Minibinder design against a soybean At2g35280-like TPR protein

The target is an At2g35280-like TPR domain-containing protein from Glycine subgenus Soja, and the sequence used may be just one domain of it.

Target sequence: MDDTGSTRPRICDGVIDDKPPILSLPSDLLEEIIAKAASKSSIDLVNIKLSCKDFLHASEANNVWKNVSLEDFPSGWYPHQTAIDFLQHCREKGNIDILYRDGVKEFCNYLVANVSGHEKLKYAAECDLKQAKYLYEIILLCSDDNETRQEGMQHLRDLVTNKCFLETKRSVFNFLGNF

Starting binder, 70 residues: SSERARKLREYALGIILRPMLAEPLSEEEFERLVDMALDRYRAEEGDPDASRDEARRILGEIRERLREVQ

Folding the sequences together gives this model.
Amino acid sequence: MDDTGSTRPRICDGVIDDKPPILSLPSDLLEEIIAKAASKSSIDLVNIKLSCKDFLHASEANNVWKNVSLEDFPSGWYPHQTAIDFLQHCREKGNIDILYRDGVKEFCNYLVANVSGHEKLKYAAECDLKQAKYLYEIILLCSDDNETRQEGMQHLRDLVTNKCFLETKRSVFNFLGNF
Amino acid sequence: SSERARKLREYALGIILRPMLAEPLSEEEFERLVDMALDRYRAEEGDPDASRDEARRILGEIRERLREVQ
């Protein structure tokens, strides 16, 4: 499949008759584009799923479920089965937001602290989830090992440089407050 | 540092992180968190030899680090 769309003028005529050039992309690239959009907005993912059959099919890829933002789904009880089913499917696919939420609850649970919560936070941070990076870097700063503390300081300075620090901090604090 | 201190630090951090980020702790609240962290560590690790003085030192260090990032 030709990603450029300009290789054959007849492709332009065919795309007009059949489908847009974006749908001529290799499926894994289309899935990455959809996953990126989903990671910024679950509403955008819904709109993508409703736009056409090819987008609906590509949006079912595991990396889309793994990366879809759950910002619009606060932790807690949900009255609608569709939302419950959606969140359960995200959990089954290893969704990073869910992993982060589980890690925070396990790590900050007054009744049970466990190593699993620490590892979940670490992994979510490695997957570039900003809230997880912020919280995990604070955990590193509280280490008794100087090399580990310096690593945490460097990562926090990078967050400040990227100008997402205050919003990230606010998001983490809001979640911690809703326990 | 010793394996006990490392593990105790992890429990201590889990206990103090949420309260400390919400607002400054009174000394009374801090001492309560020391007792909670020590009790949690002893129960989960089965290590009755962990001392309150060590737990207090560790939580104090964490409190100072958290103040520096606030």

The site on the target spans three helix-and-loop stretches: Phe107 to His118, Leu135 to Arg149, and Phe173 to Phe179. The binder meets it mainly through helix 1, with further contacts from helices 2 and 3. Structures and binding effects alike are computed, not measured, and each verdict reflects a model's rating of the interface. Every candidate is made from, and compared with, the best design so far, called the baseline.

The first candidate is Arg9→Gln + Pro19→Gly. Arg9 hydrogen-bonds to the backbone of target Cys142, lies against Ser143 and forms a salt bridge with Asp144, while Pro19 has no lasting target contact. The result is a large predicted loss, and the starting design remains the baseline. No reliable binding pose emerges. Glutamine lacks arginine's charge and reach, and glycine may loosen helix 1, so either edit could be responsible.

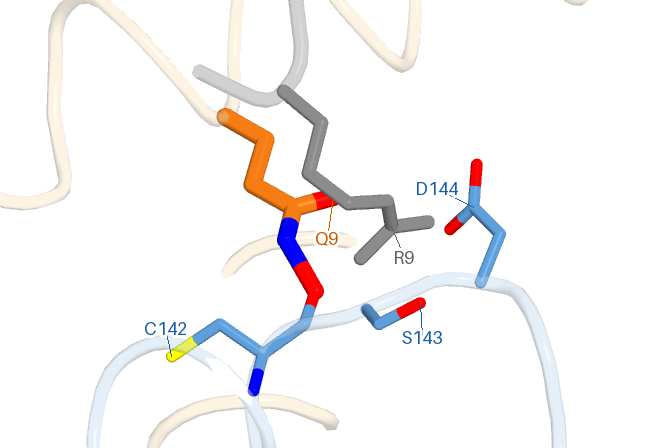
Arg9→Gln beside target Cys142, Ser143 and Asp144, with the old side chain gray, the new one orange and target residues blue. Here and below, any dashes link polar atoms that lie close in one sampled model; the description keeps to bonds found in a majority of the models.

Glu10→Phe replaces a residue that rests on target His118 and hydrogen-bonds to it. The edit is predicted to boost binding and enters the baseline. The ring contacts target Phe107, Asn114, Val115 and His118, and binder Arg65 gains a hydrogen bond to the backbone of target Leu141. This partly nonpolar patch probably suits a hydrophobic side chain better than a carboxylate, which is costly to strip of water.

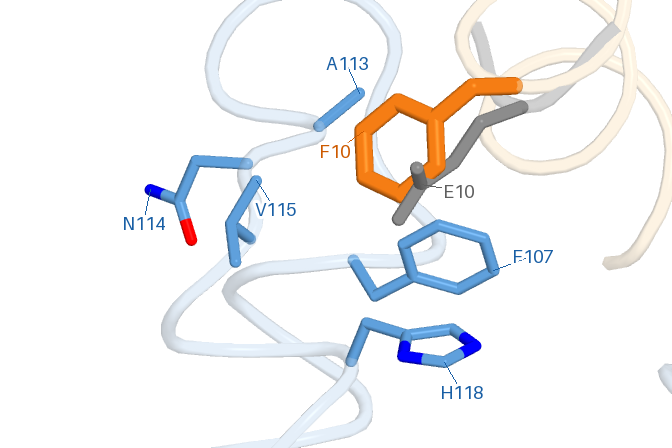
Glu10→Phe with target Phe107, Ala113, Asn114, Val115 and His118.

Next comes Leu13→Ile + Leu17→Ile. Leu13 touches target Phe107, Ile139 and Cys142, and Leu17 touches Phe107, Cys108 and Ile139. The pair comes out ahead in the prediction, and both edits are carried forward. Ile13 keeps the same partners, while Ile17 meets target Cys108 and Ile138. Binder Arg40 gains a hydrogen bond to the backbone of target Ala113, and Arg65 gives up its recent one. Isoleucine's branching may fit this hydrophobic surface better, but neither edit can be credited alone.

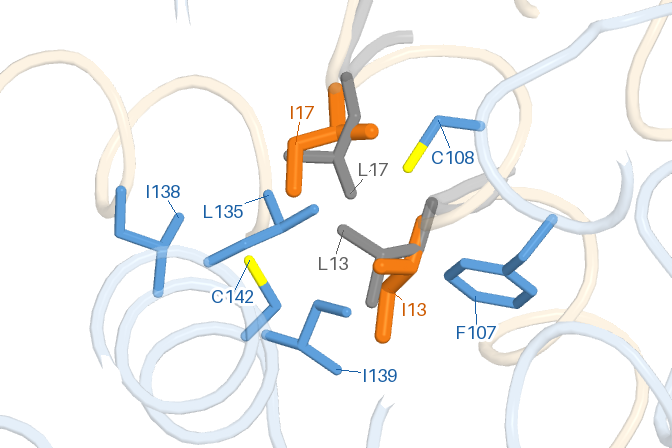
Leu13→Ile + Leu17→Ile among target Phe107, Cys108, Leu135, Ile138, Ile139 and Cys142.

Arg9→His alters the side chain that bonds to the backbone of target Cys142 and lies along Ser143 and Asp144. It is predicted to be strongly deleterious and is dropped. The model cannot place the binder with any certainty. Histidine, like glutamine, is shorter than arginine and largely uncharged, which suggests that this position needs a long, positive hydrogen-bond donor.

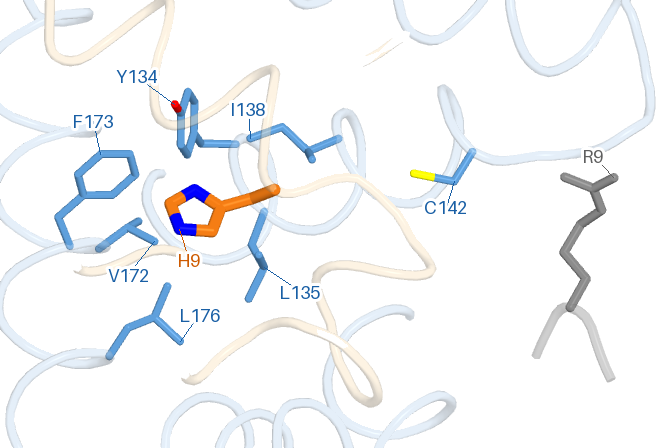
Arg9→His, overlaid on the baseline pose, with target Tyr134, Leu135, Ile138, Cys142, Val172, Phe173 and Leu176.

In Arg18→Tyr, the outgoing arginine contacts target Leu176 and Phe179 and hydrogen-bonds to the backbone of both. The candidate comes out behind in the prediction, so Arg18 stays. Tyrosine touches target Tyr110 and Leu176 but makes neither bond, and binder Ile17 loses contact with target Ile138. A single hydroxyl on a rigid ring is probably a poor substitute for arginine's several donors.

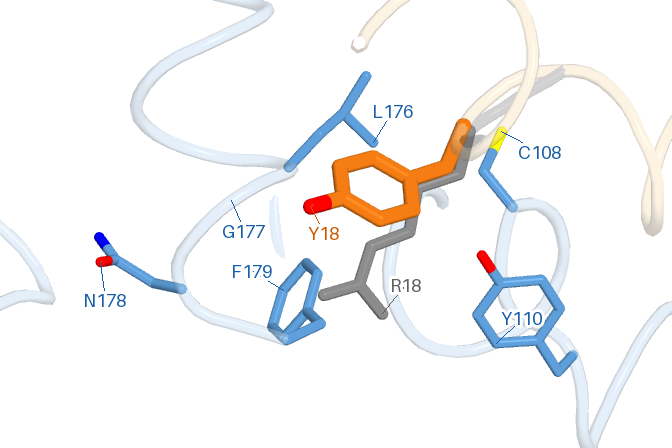
Arg18→Tyr near target Cys108, Tyr110 and Leu176 through Phe179.

Ala22→Leu enlarges a helix 1 residue that has no consistent contact with the target. This gives a predicted gain and a new baseline. Leu22 reaches target Leu176 and Gly177, and the adjacent binder Leu21 also settles against Leu176, although binder Arg40 loses its bond to target Ala113. The longer side chain likely extends the hydrophobic interface over surface that alanine leaves uncovered.

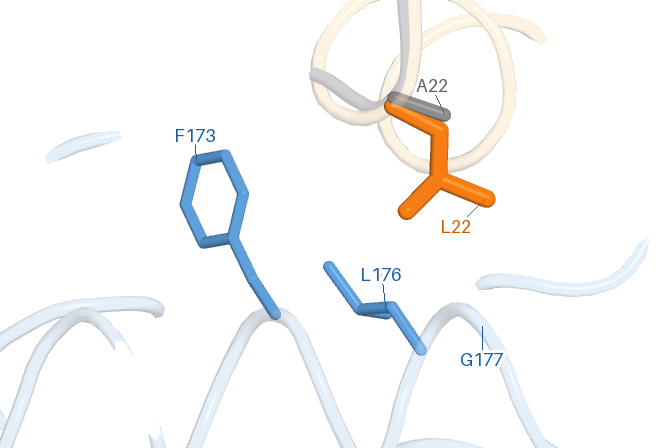
Ala22→Leu with target Phe173, Leu176 and Gly177.

Arg18→Tyr + Met36→Trp involves helices 1 and 2. Arg18 now touches target Cys108 as well as bonding to Leu176 and Phe179, and Met36 rests on target Tyr110. The combination is predicted to diminish binding sharply and is set aside. Trp36 still meets Tyr110, but Tyr18 holds only Leu176, and the binder shifts position. Binder Gly14 loses its backbone hydrogen bond to target Asn109, and Ile17 and Leu22 each lose a contact. The added bulk may force the shift, though tryptophan's share is unknown.

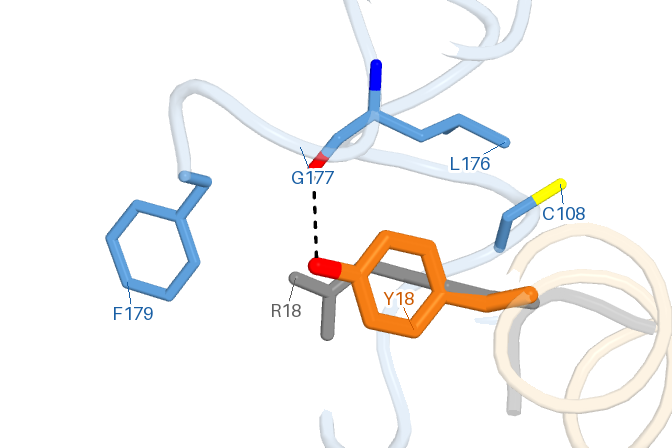
Arg18→Tyr beside target Cys108, Leu176, Gly177 and Phe179.

In Phe10→Leu + Ile15→Phe, the original Phe10 covers target Phe107, Asn114, Val115 and His118, and Ile15 leans on Tyr110. The pair is predicted to be neutral, leaving the baseline as it is. Leu10 keeps every partner except Asn114, and Phe15 adds target Ala113. Binder Tyr11 picks up target Val115, while the bond from binder Gly14 to target Asn109 disappears. Position 10 may need hydrophobicity more than aromaticity, although the two edits could be offsetting each other.

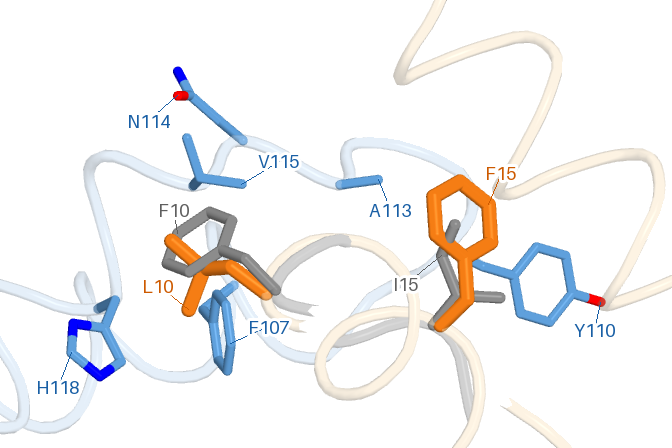
Phe10→Leu + Ile15→Phe with target Phe107, Tyr110, Ala113, Asn114, Val115 and His118.

On helix 3, Ile62→Ser changes a residue that sits against target Cys142. The outcome is a predicted loss, and Ile62 is retained. Serine only grazes the cysteine, and binder Arg9 loses its hydrogen bond to that residue's backbone. New contacts from binder Arg65 and Val69 do not make up for this. A small polar side chain probably leaves Cys142 poorly covered.

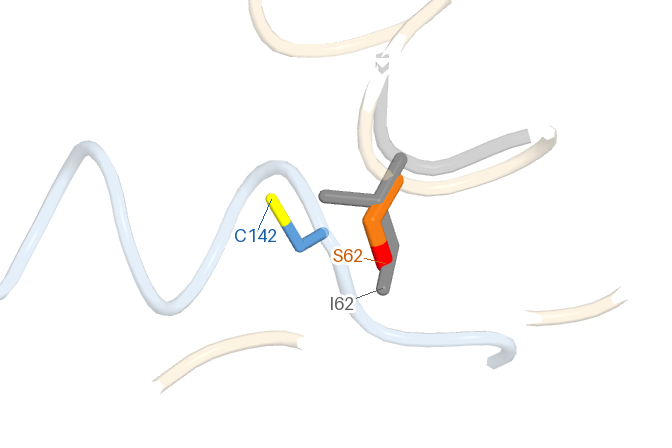
Ile62→Ser next to target Cys142.

Arg18→Tyr is then tried alone on the baseline containing Leu22, where the arginine touches target Cys108, Leu176 and Phe179 and bonds to the backbone of the last two. It falls far behind in the prediction and is discarded. Tyrosine keeps all three neighbors and the Leu176 bond, but the Phe179 bond is gone, and binder Leu22 leaves target Gly177. All three Tyr18 candidates lack that bond, which points to it or to the lost charge as the cause, though the contacts hardly explain the size of this drop.

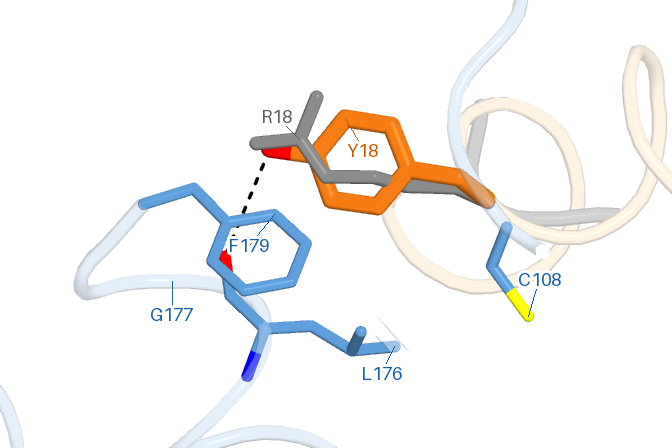
Arg18→Tyr among target Cys108, Leu176, Gly177 and Phe179.

Leu21→Met swaps a side chain lying against target Phe173 and Leu176. Predicted binding is essentially unchanged, and the baseline keeps leucine. Methionine preserves both contacts and adds target Leu135 and Ile138. The cost of ordering a more flexible side chain may cancel the benefit of the wider packing.

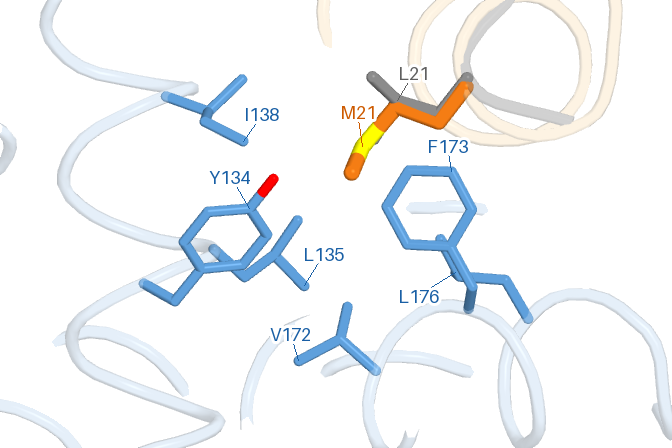
Leu21→Met with target Tyr134, Leu135, Ile138, Val172, Phe173 and Leu176.

Leu21→Asn + Leu22→Pro changes two neighbors that together cover target Phe173, Leu176 and Gly177. A large predicted loss follows, and neither edit is kept. The complex has no dependable pose. Asparagine would put a polar amide against nonpolar residues, and proline could distort the helix, but their effects cannot be separated.

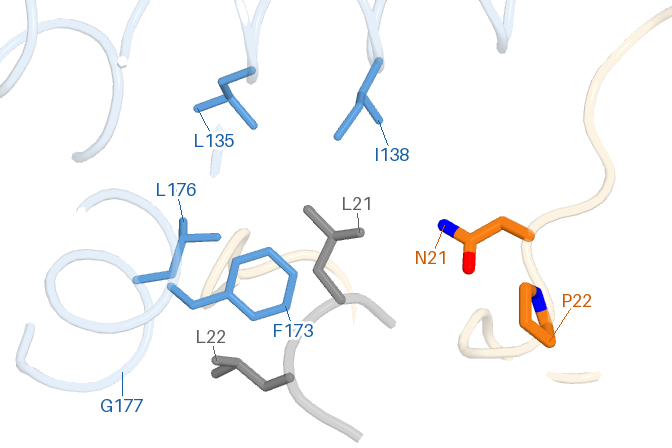
Leu21→Asn + Leu22→Pro, overlaid on the baseline pose, with target Leu135, Ile138, Phe173, Leu176 and Gly177.

Ile13→Met + Leu22→Val edits the residues touching target Phe107, Ile139 and Cys142, and target Leu176 and Gly177, respectively. The pair is predicted to diminish binding, so the baseline stands. Met13 no longer meets Phe107, while Val22 retains both partners. The missing aromatic contact may matter, as may valine's smaller size and lower helix propensity.

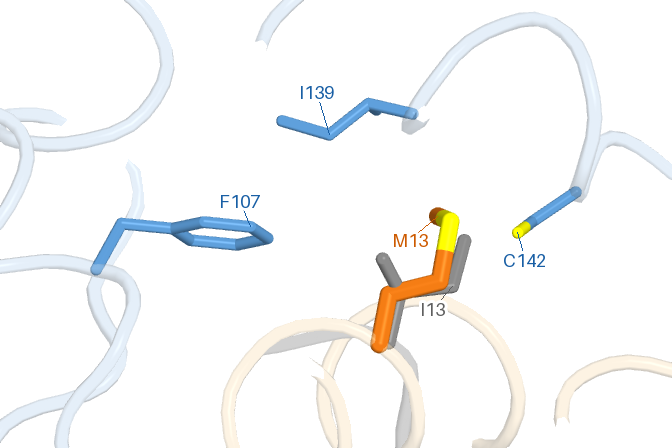
Ile13→Met beside target Phe107, Ile139 and Cys142.

In Gly14→Phe + Ile17→Trp, the glycine being replaced makes a backbone-to-backbone hydrogen bond with target Asn109, and the isoleucine contacts Cys108 and Ile139. This candidate is predicted to be severely deleterious and goes no further. No trustworthy pose is found. The two backbones approach closely here, so there is probably no room for one or both rings.

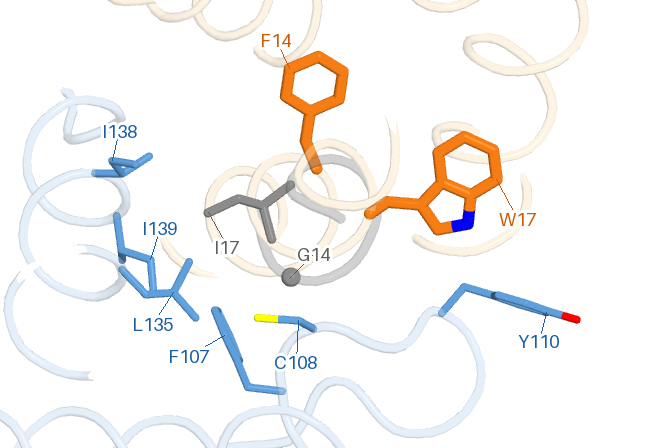
Gly14→Phe + Ile17→Trp, overlaid on the baseline pose, with target Phe107, Cys108, Tyr110, Leu135, Ile138 and Ile139.

Ile15→Val trims one carbon from a side chain resting on target Tyr110. It comes out level in the prediction, and Ile15 stays. Valine maintains the contact, and binder Arg40 regains its bond to the backbone of target Ala113. This position appears tolerant of different hydrophobic sizes.

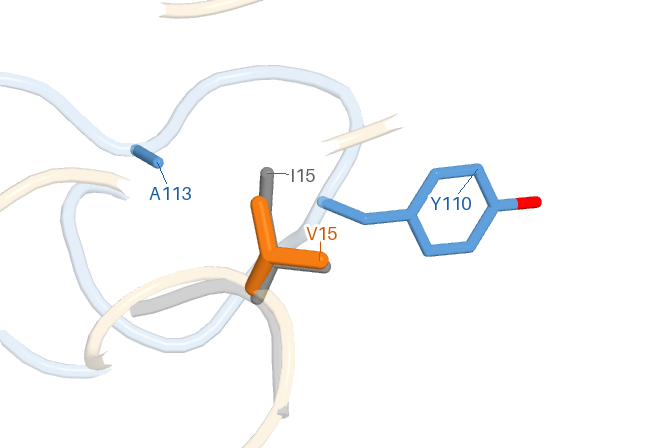
Ile15→Val with target Tyr110 and Ala113.

The best design overall carries Glu10→Phe + Leu13→Ile + Leu17→Ile + Ala22→Leu. It comes out far ahead of the starting binder in the prediction, and its interface is modelled with confidence.

Final binder: SSERARKLRFYAIGIIIRPMLLEPLSEEEFERLVDMALDRYRAEEGDPDASRDEARRILGEIRERLREVQ

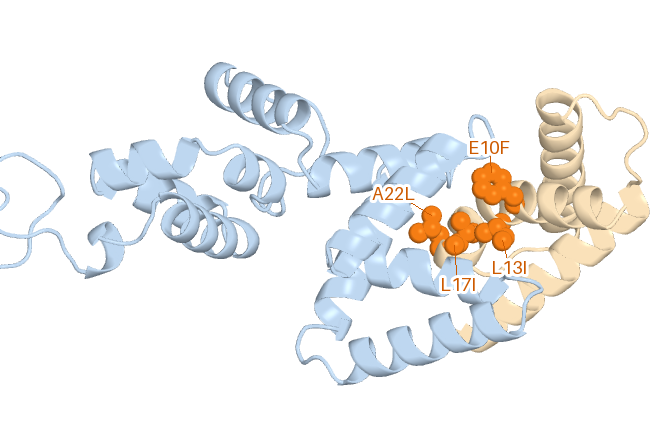
The final complex, with the target pale blue, the binder pale orange and side chains that differ from the start as orange spheres.

For this target, the predictions favor a hydrophobic face on binder helix 1, held by two arginines that bond to target backbone: Arg9 to Cys142, and Arg18 to Leu176 and Phe179. Position 10 suits phenylalanine, or possibly leucine, against target Phe107, Val115 and His118. Isoleucines at 13 and 17, tested as a pair, cover target Phe107, Cys108, Ile139 and Cys142, while Gly14 lets the backbone approach target Asn109. Leucine or methionine at 21 and leucine at 22 cover the patch around target Leu176. Position 15 accepts varied hydrophobic residues against target Tyr110, and position 62 on helix 3 prefers a sizeable nonpolar one against target Cys142.

The predictions argue against histidine at binder position 9, tyrosine at 18 and serine at 62. They also disfavor paired large rings at 14 and 17, asparagine with proline at 21 and 22, and methionine at 13 with valine at 22. Extra contacts alone do not ensure a predicted gain, and the favored edits refine hydrophobic packing while leaving both arginines in place.